Antibody replacements against a cupin protein

The target was a bacterial cupin type-2 domain-containing protein.

Target sequence: MVERTGVSDKGEVFKRLQEEGYTNLYVWSDFPGTYYDWHTHPFNEVRWVLEGEITIGTEREVVTLRAGDRLDVPAGTRHWAKVGKDGVIYVCGSKV

Starting antibody Fv, numbered sequentially along each chain: VH: EVTLKESGPALVKPTQTLTLTCTFSGFSLSAFGMAVGWIRQPPGKALEWLANIDWKDKKYYNPSLKNRLTISKDTSKNQVVLTMTNMDPVDTATYYCARVLHLVIDVWGQGTMVTVSS VL: DIQMTQSPSSLSASVGDRVTITCLASEDVKYFLAWYQQKPGKAPKLLIYANDRLHSGVPSRFSGSGSGTDYTLTISSLQPEDFATYYCQQSYRYPWTFGGGTKVEIK

Backbone model:
């Protein structure tokens, strides 16, 4: 599920995700062109972009996230990811 | 509980190859975002990062030492091995292995002192 | 390589003092900044990650702040167990680099 929040401040992103019950919050950075092939996670995962661009595909849709965009990936959902030409910095977290 | 422990020789002669083993428990190096790194500290001096090996078997080396370093892992034994060739007295230091989780060094081994002298 | 310059290299302080340690990066490290505490003969211990996130079990008197190239570790009320050497470290780009350290000594 994609949300175009318009919020890309790290502190505000952490605050909102903590209030929603996400744990194991961290900032992640990938170099341009990085690719993650089809995989799953055992927990509900969130990706909230602070800078740059990442494209995430599931079996049902393909979405591109930019600064302020958020994607929630339910547990067990198969997905892939490709990082944009300028890289990406995003907040990740999980929730049971 | 996450633990890491360094093992290897305490004394190495100049020009010899140093081999250090990190034996860890309480985590899997196969998990996403997981890595093990090596850091050293000469007596009374600052910390210096040496190398990481991550869950995808990607290896990262300090370029000032990259021709001398080799890092490998055996995930079935929970071990990471660092070798460093052509040791010199300036390489005298405490060597630490550490867990890296999501680009953060969050748990350190106790360290092992390696002295390089004739 | 991103150089990390810590200041001061050492300081003397009394229990109860507010202590501020600075770390300057030679280029923007994009929130990938950590602080470590090291006592003599011991391994470093993580205090702060992602610039301002307190590691589990670390007392709330420790805090991190800053952005871009300028970062600060603050100890709001120094305790006897806080006399140690402190290091900043960036993990934005390889090679990962540490500051030169700041030794906090009892006055």
């Amino acid at each position: 599920m994609v949300e175009r929040t318009g919020v890309s401040d790290k502190g505000e992103v952490f605050k909102r995700l903590q209030e929603e019950g996400y744990t194991n919050l961290y900032v992640w950075s990938d170099f341009p062109g990085t690719y993650y092939d089809w995989h799953t996670h055992p927990f509900n995962e969130v990706r909230w972009v602070l800078e740059g661009e990442i494209t995430i595909g599931t079996e049902r849709e393909v979405v591109t996230l930019r600064a302020g965009d958020r994607l929630d990936v339910p547990a067990g959902t198969r997905h892939w990811a490709k990082v944009g030409k300028d890289g990406v910095i995003y907040v990740c977290g999980s929730k049971v | 509980e996450v633990t890491l422990k360094e093992s290897g020789p305490a004394l190495v002669k100049p020009t010899q190859t140093l081999t250090l083993t990190c034996t860890f428990s309480g985590f899997s190096l196969s998990a996403f975002g997981m890595a093990v790194g090596w850091i050293r500290q000469p007596p009374g001096k600052a910390l210096e990062w040496l190398a990481n090996i991550d869950w995808k078997d990607k290896k990262y080396y300090n370029p000032s030492l990259k021709n001398r370093l080799t890092i490998s892992k055996d995930t079935s034994k929970n071990q990471v091995v660092l070798t460093m060739t052509n040791m010199d007295p300036v390489d005298t230091a405490t060597y630490y292995c550490a867990r890296v989780l999501h680009l953060v060094i969050d748990v350190w081994g106790q360290g092992t002192m390696v002295t390089v002298s004739s | 390589d991103i150089q990390m310059t810590q200041s001061p290299s050492s300081l003397s302080a009394s229990v109860g003092d507010r202590v501020t340690i600075t770390c300057l990066a030679s280029e923007d490290v994009k929130y990938f900044l950590a602080w470590y505490q090291q006592k003599p003969g011991k391994a470093p211990k993580l205090l702060i990650y992602a610039n301002d996130r307190l590691h589990s079990g670390v007392p709330s008197r420790f805090s991190g702040s800053g952005s871009g190239t300028d970062y600060t570790l603050t100890i709001s009320s120094l305790q006897p167990e806080d006399f140690a050497t402190y290091y900043c470290q960036q993990s934005y780009r390889y090679p990962w680099t540490f500051g030169g350290g700041t030794k906090v000594e009892i006055k």

Structures were modelled, and the effect of each change on binding was computed, not measured.

1. The first candidate had three light-chain (L:) replacements: arginine in place of L:Lys30, tyrosine in place of L:Asp52 and glycine in place of L:Arg53. On the target, whose residues carry no prefix, L:Lys30 had formed a salt bridge with Glu51 and touched Ile89, L:Asp52 had paired with Lys10, and L:Arg53 had rested on Phe14. The candidate scored far below the starting antibody, which remained the working design. It could not be placed reliably on the target. Losing a charge pair and the cover over Phe14 may have mattered, but no single replacement could be blamed.

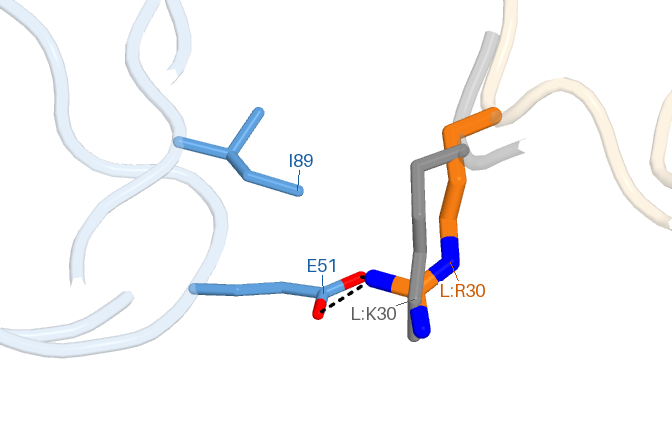
Arginine (orange) in place of L:Lys30 (gray), with target Glu51 and Ile89 (blue). Here and below, any dashes link polar atoms that lie close in one sampled model; the text follows the consensus of the predictions, so the two can differ.

2. On the heavy chain (H:), arginine went in place of H:Lys56, which had grazed Tyr36, while glutamate went in place of L:His55, which had no persistent target contact. The pair was expected to help and entered the working design. The arginine brushed Thr34 as well as Tyr36, and the glutamate found no steady partner. Arginine's broad guanidinium group may have suited these polar side chains, though such faint contacts explained little.

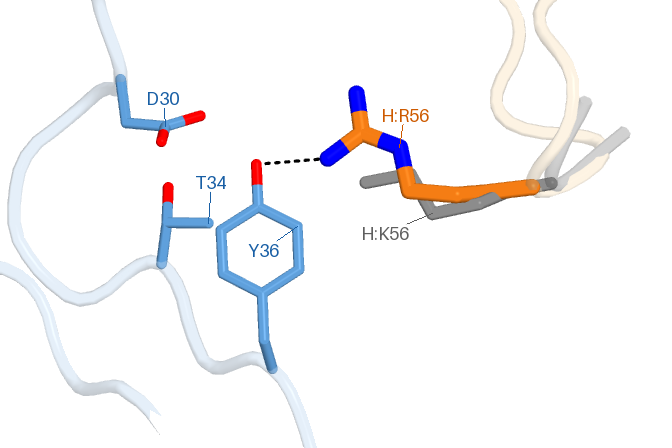
Arginine in place of H:Lys56, with target Asp30, Thr34 and Tyr36.

3. Leucine was tried in place of L:Arg53, which had lain against Phe14. This candidate scored above the working design and succeeded it. Leucine kept the Phe14 contact, and the backbone of nearby L:Ala50 gained a hydrogen bond to Lys10. A nonpolar side chain probably matched the phenyl ring better, and removing a positive charge may have let Lys10 settle closer to the loop.

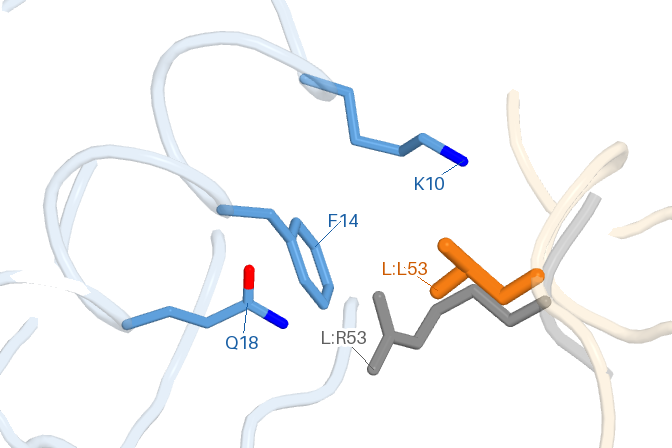
Leucine in place of L:Arg53, with target Lys10, Phe14 and Gln18.

4. Tyrosine went in place of L:Trp96, a residue without lasting target contact. The score was essentially unchanged, and tryptophan stayed. Tyrosine did not engage the target either, suggesting that either aromatic ring could serve here.

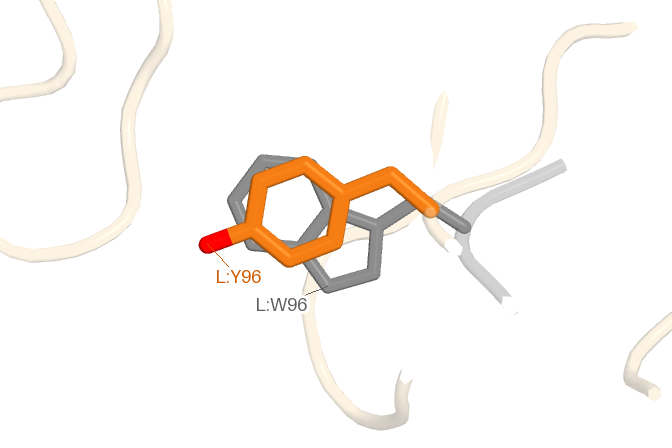
Tyrosine in place of L:Trp96, with no target residue near enough to draw.

5. This candidate combined tyrosine in place of H:Leu103, tyrosine in place of L:Phe32 and valine in place of L:Ala50. The leucine had touched Trp28 and Ser29, the phenylalanine had covered Val27, Trp28, Ser29 and Ile89, and the alanine backbone had bonded to Lys10. The predicted loss was large, and none was kept. No dependable model of the complex emerged. All three replacements added bulk, so crowding was a plausible cause, as was burying hydroxyl groups against the largely nonpolar strand surface.

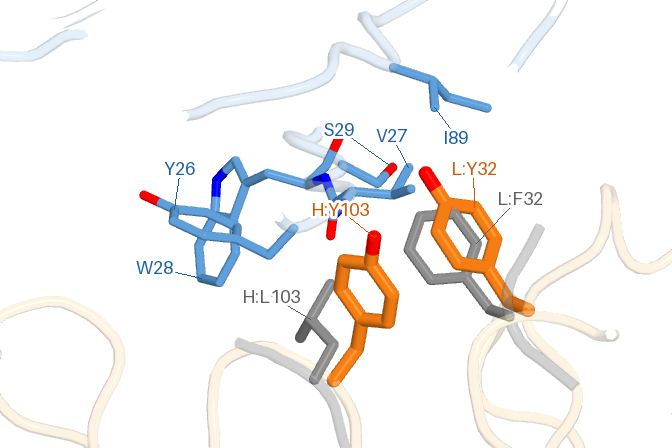
Tyrosines in place of L:Phe32 and H:Leu103, overlaid on the earlier design's pose, with target Tyr26, Val27, Trp28, Ser29 and Ile89.

6. Valine in place of L:Lys30 accompanied methionine in place of L:Phe32. The lysine had paired with Glu51 and touched Ile89, while the phenylalanine had spanned Val27 to Ser29 and Ile89. Far inferior by the score, the candidate was set aside. Its position on the target was uncertain. Valine could not form the salt bridge, and flexible methionine may have been a poor substitute for a flat ring, but these effects were not separated.

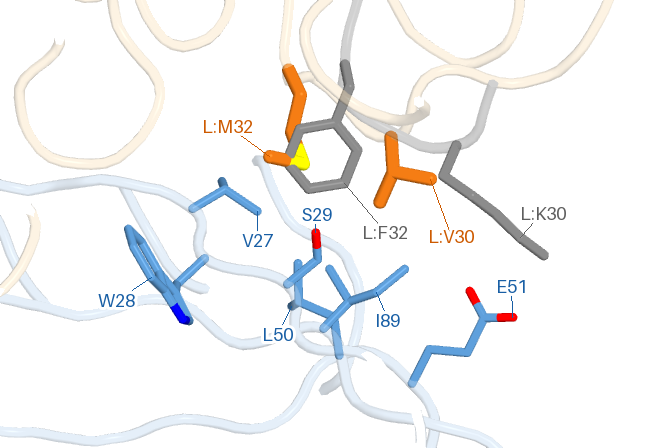
Methionine in place of L:Phe32 and valine in place of L:Lys30, with target Val27, Trp28, Ser29, Leu50, Glu51 and Ile89.

7. Next came proline in place of H:Ala31, glutamate in place of H:Lys58 and alanine in place of L:Val29. None of the old residues had consistently touched the target. The result was a predicted gain, and all three were carried forward. The new residues made no steady contacts either, although L:Tyr92 regained a contact with Ile89 seen in the starting antibody. An indirect effect on loop shape was possible, but the contacts did not reveal which replacement mattered.

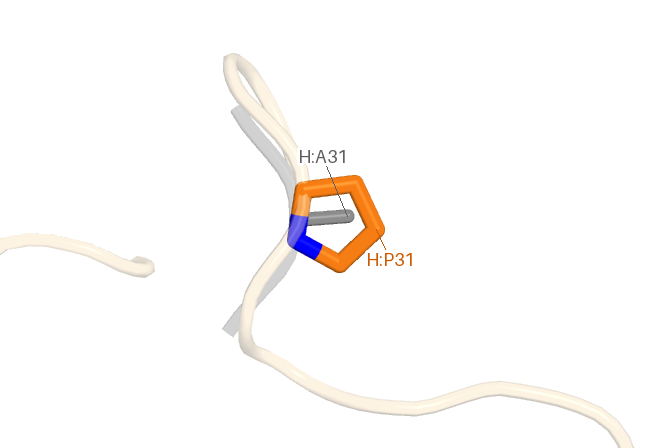
Proline in place of H:Ala31, with no target residue close enough to show.

8. Glutamate went in place of H:Arg56, by then hydrogen-bonded to Tyr36, and tyrosine in place of L:Arg93, which had no regular target partner. Together they were expected to hurt, so both arginines stayed. Neither new residue held a target contact, and L:Lys30 lost its packing against Glu51. The missing bond to Tyr36 was a likely contributor, though the light-chain replacement could have shared the cost.

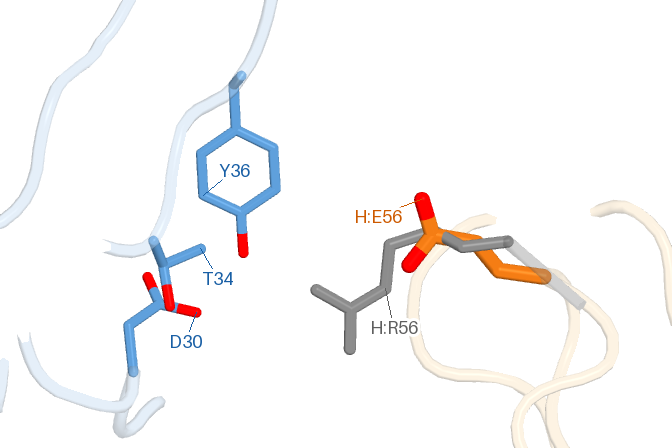
Glutamate in place of H:Arg56, with target Asp30, Thr34 and Tyr36.

9. Arginine was put in place of H:Glu58, which had lacked a stable target contact. The candidate scored about level with the working design and was not adopted. The arginine skimmed Thr34 and Tyr36, while H:Arg56 gained packing against Tyr36 and a hydrogen bond to the Tyr35 backbone. These extra contacts brought no predicted benefit, and the sign of the charge at H:58 seemed to matter little.

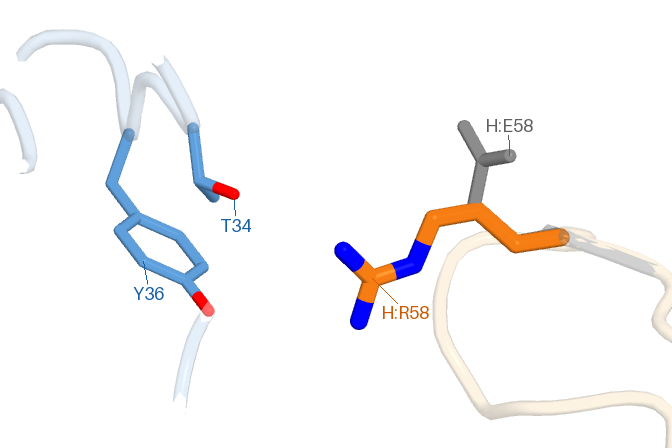
Arginine in place of H:Glu58, with target Thr34 and Tyr36.

10. This candidate carried aspartate in place of H:Arg56, phenylalanine in place of H:Leu103 and glutamate in place of L:Leu53. The old residues had met Tyr36, Trp28 and Phe14, respectively. It scored far below the working design and was dropped. Phenylalanine still touched Trp28, and glutamate kept Phe14 while adding a salt bridge to Lys10. However, aspartate found no steady partner, and packing disappeared between H:Phe32 and Tyr26, L:Lys30 and Glu51, and L:Tyr92 and Ile89. The new charge pair apparently could not offset losses spread across both chains.

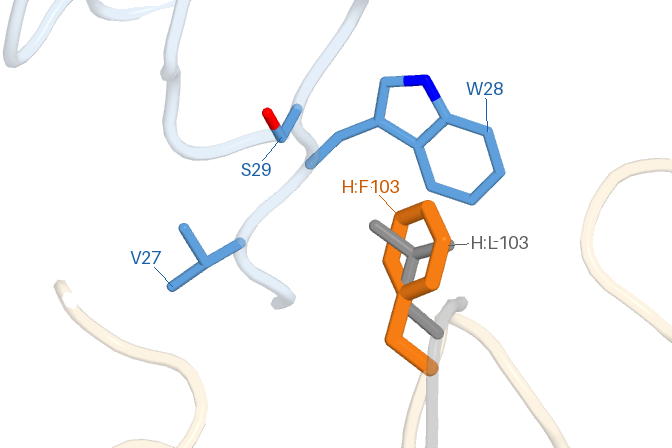
Phenylalanine in place of H:Leu103, with target Val27, Trp28 and Ser29.

11. The sole replacement was leucine in place of H:Phe32, whose ring had nestled against Tyr26, Trp28 and Tyr36. A predicted loss followed, and phenylalanine was retained. Leucine only just reached Tyr26 and His41. Hydrophobicity alone thus seemed insufficient: this aromatic cluster probably needed the reach and flat face of a ring.

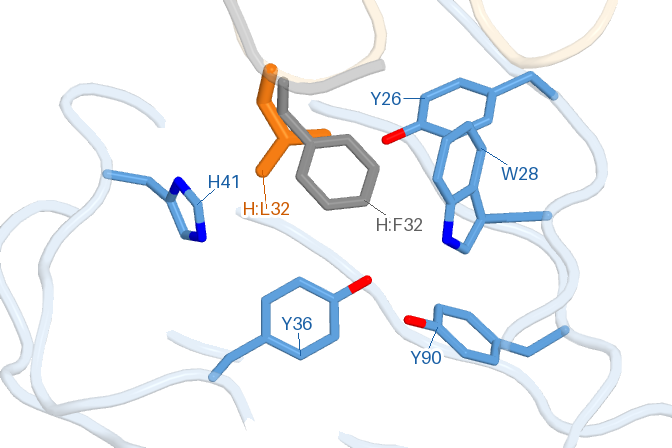
Leucine in place of H:Phe32, with target Tyr26, Trp28, Tyr36, His41 and Tyr90.

12. Proline went in place of L:Tyr94, which had leaned on Phe31 in a target loop. Neither version was clearly superior by the score, so tyrosine remained. Proline also lay against Phe31, suggesting that a compact nonpolar ring supplied enough surface there.

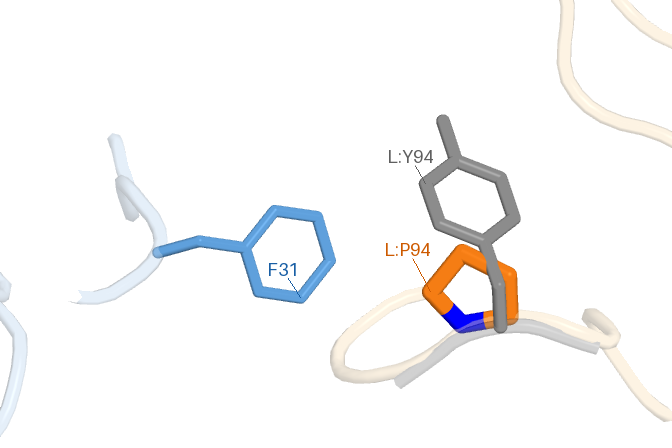
Proline in place of L:Tyr94, with target Phe31.

13. Serine in place of H:Phe32 was paired with glycine in place of L:Tyr94. The phenylalanine had contacted Tyr26, Trp28 and Tyr36, and the tyrosine Phe31. The combination was expected to hurt greatly and was discarded. Neither small residue maintained contact with the target. Uncovering both aromatic patches probably accounted for the result, in unknown proportions.

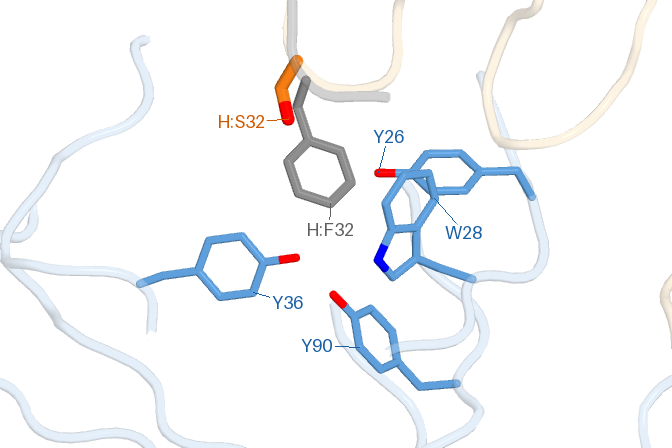
Serine in place of H:Phe32, with target Tyr26, Trp28, Tyr36 and Tyr90.

14. Leucine in place of H:Phe32 was tried again, now with tyrosine in place of H:His102 and aspartate in place of L:Ala50. Both heavy-chain residues had touched Tyr26 and Trp28, the phenylalanine also Tyr36, and the alanine backbone had bonded to Lys10. The candidate was far inferior by the score, and the working design stood. No trustworthy arrangement of the complex was found. Because the predicted loss exceeded that for leucine alone, the larger ring at H:102, the charge at L:50 or both probably added to it.

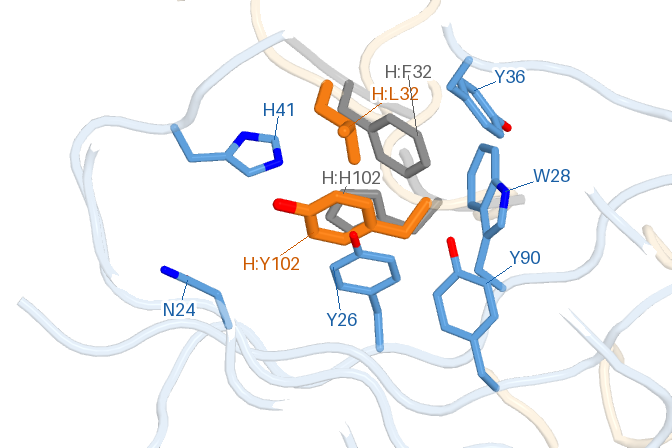
Tyrosine in place of H:His102 and leucine in place of H:Phe32, with target Asn24, Tyr26, Trp28, Tyr36, His41 and Tyr90.

15. Threonine went in place of H:His102, isoleucine in place of L:Phe32 and tryptophan in place of L:Tyr94. The histidine had met Tyr26 and Trp28, the phenylalanine Val27 to Ser29 and Ile89, and the tyrosine Phe31. A large predicted loss ruled the candidate out. Threonine and tryptophan kept their predecessors' partners, but isoleucine reached only Val27. Neighbouring L:Tyr31 also lost its packing against Val27 and Glu51 and its hydrogen bond to Glu51. This pointed to removal of the L:Phe32 ring, although that replacement was never tested alone.

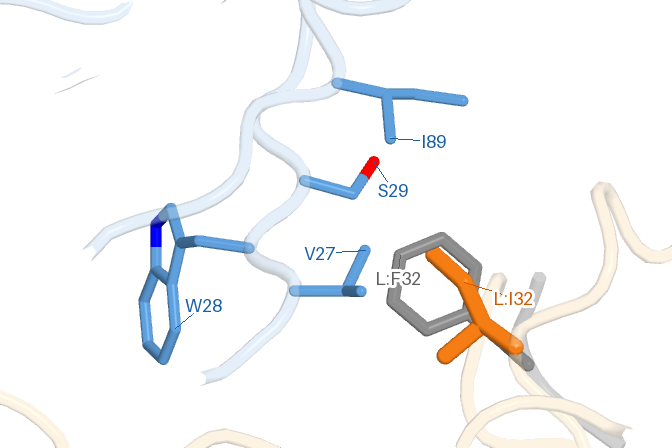
Isoleucine in place of L:Phe32, with target Val27, Trp28, Ser29 and Ile89.

The best design was candidate 7, which scored far above the starting antibody and had a confidently modelled interface. Its accumulated replacements were H:Pro31, H:Arg56, H:Glu58, L:Ala29, L:Leu53 and L:Glu55.

Final sequence: VH: EVTLKESGPALVKPTQTLTLTCTFSGFSLSPFGMAVGWIRQPPGKALEWLANIDWRDEKYYNPSLKNRLTISKDTSKNQVVLTMTNMDPVDTATYYCARVLHLVIDVWGQGTMVTVSS VL: DIQMTQSPSSLSASVGDRVTITCLASEDAKYFLAWYQQKPGKAPKLLIYANDLLESGVPSRFSGSGSGTDYTLTISSLQPEDFATYYCQQSYRYPWTFGGGTKVEIK

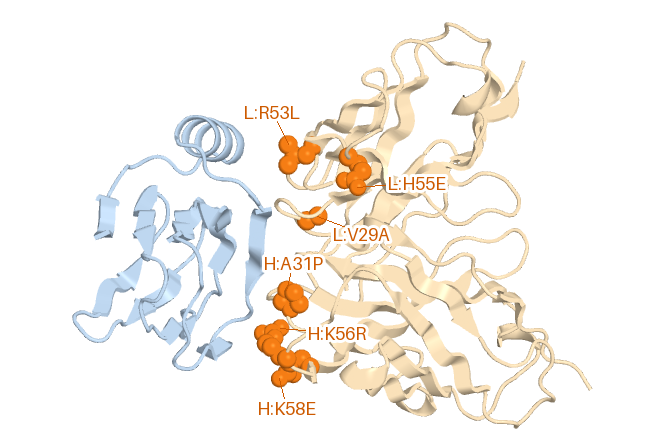
The whole final complex, with the target pale blue, the binder pale orange and side chains differing from the start as orange spheres.

The predictions favored a binder that covered the target strand from Tyr26 to Ser29 with rings and nonpolar side chains, surrounding Trp28 with H:Phe32, H:Trp55, H:His102, H:Leu103 and L:Phe32. Beside this core, L:Tyr31 and L:Tyr92 lay against Ile89, while H:Tyr60 and L:Tyr94 met Phe31. Single replacements gave the clearest preferences: phenylalanine over leucine at H:32, leucine over arginine at L:53 opposite Phe14, and either tyrosine or proline at L:94.

The favored design also kept polar links, from L:Lys30 and L:Tyr31 to Glu51, from L:Asp52 and the L:Ala50 backbone to Lys10, and from H:Arg56 to Tyr36. The predictions argued against shrinking H:Phe32. Less certainly, because the evidence came from combined replacements, they disfavored acidic residues at H:56, substitutes for L:Phe32, added bulk at H:102, H:103 or L:50, and giving up either original salt bridge.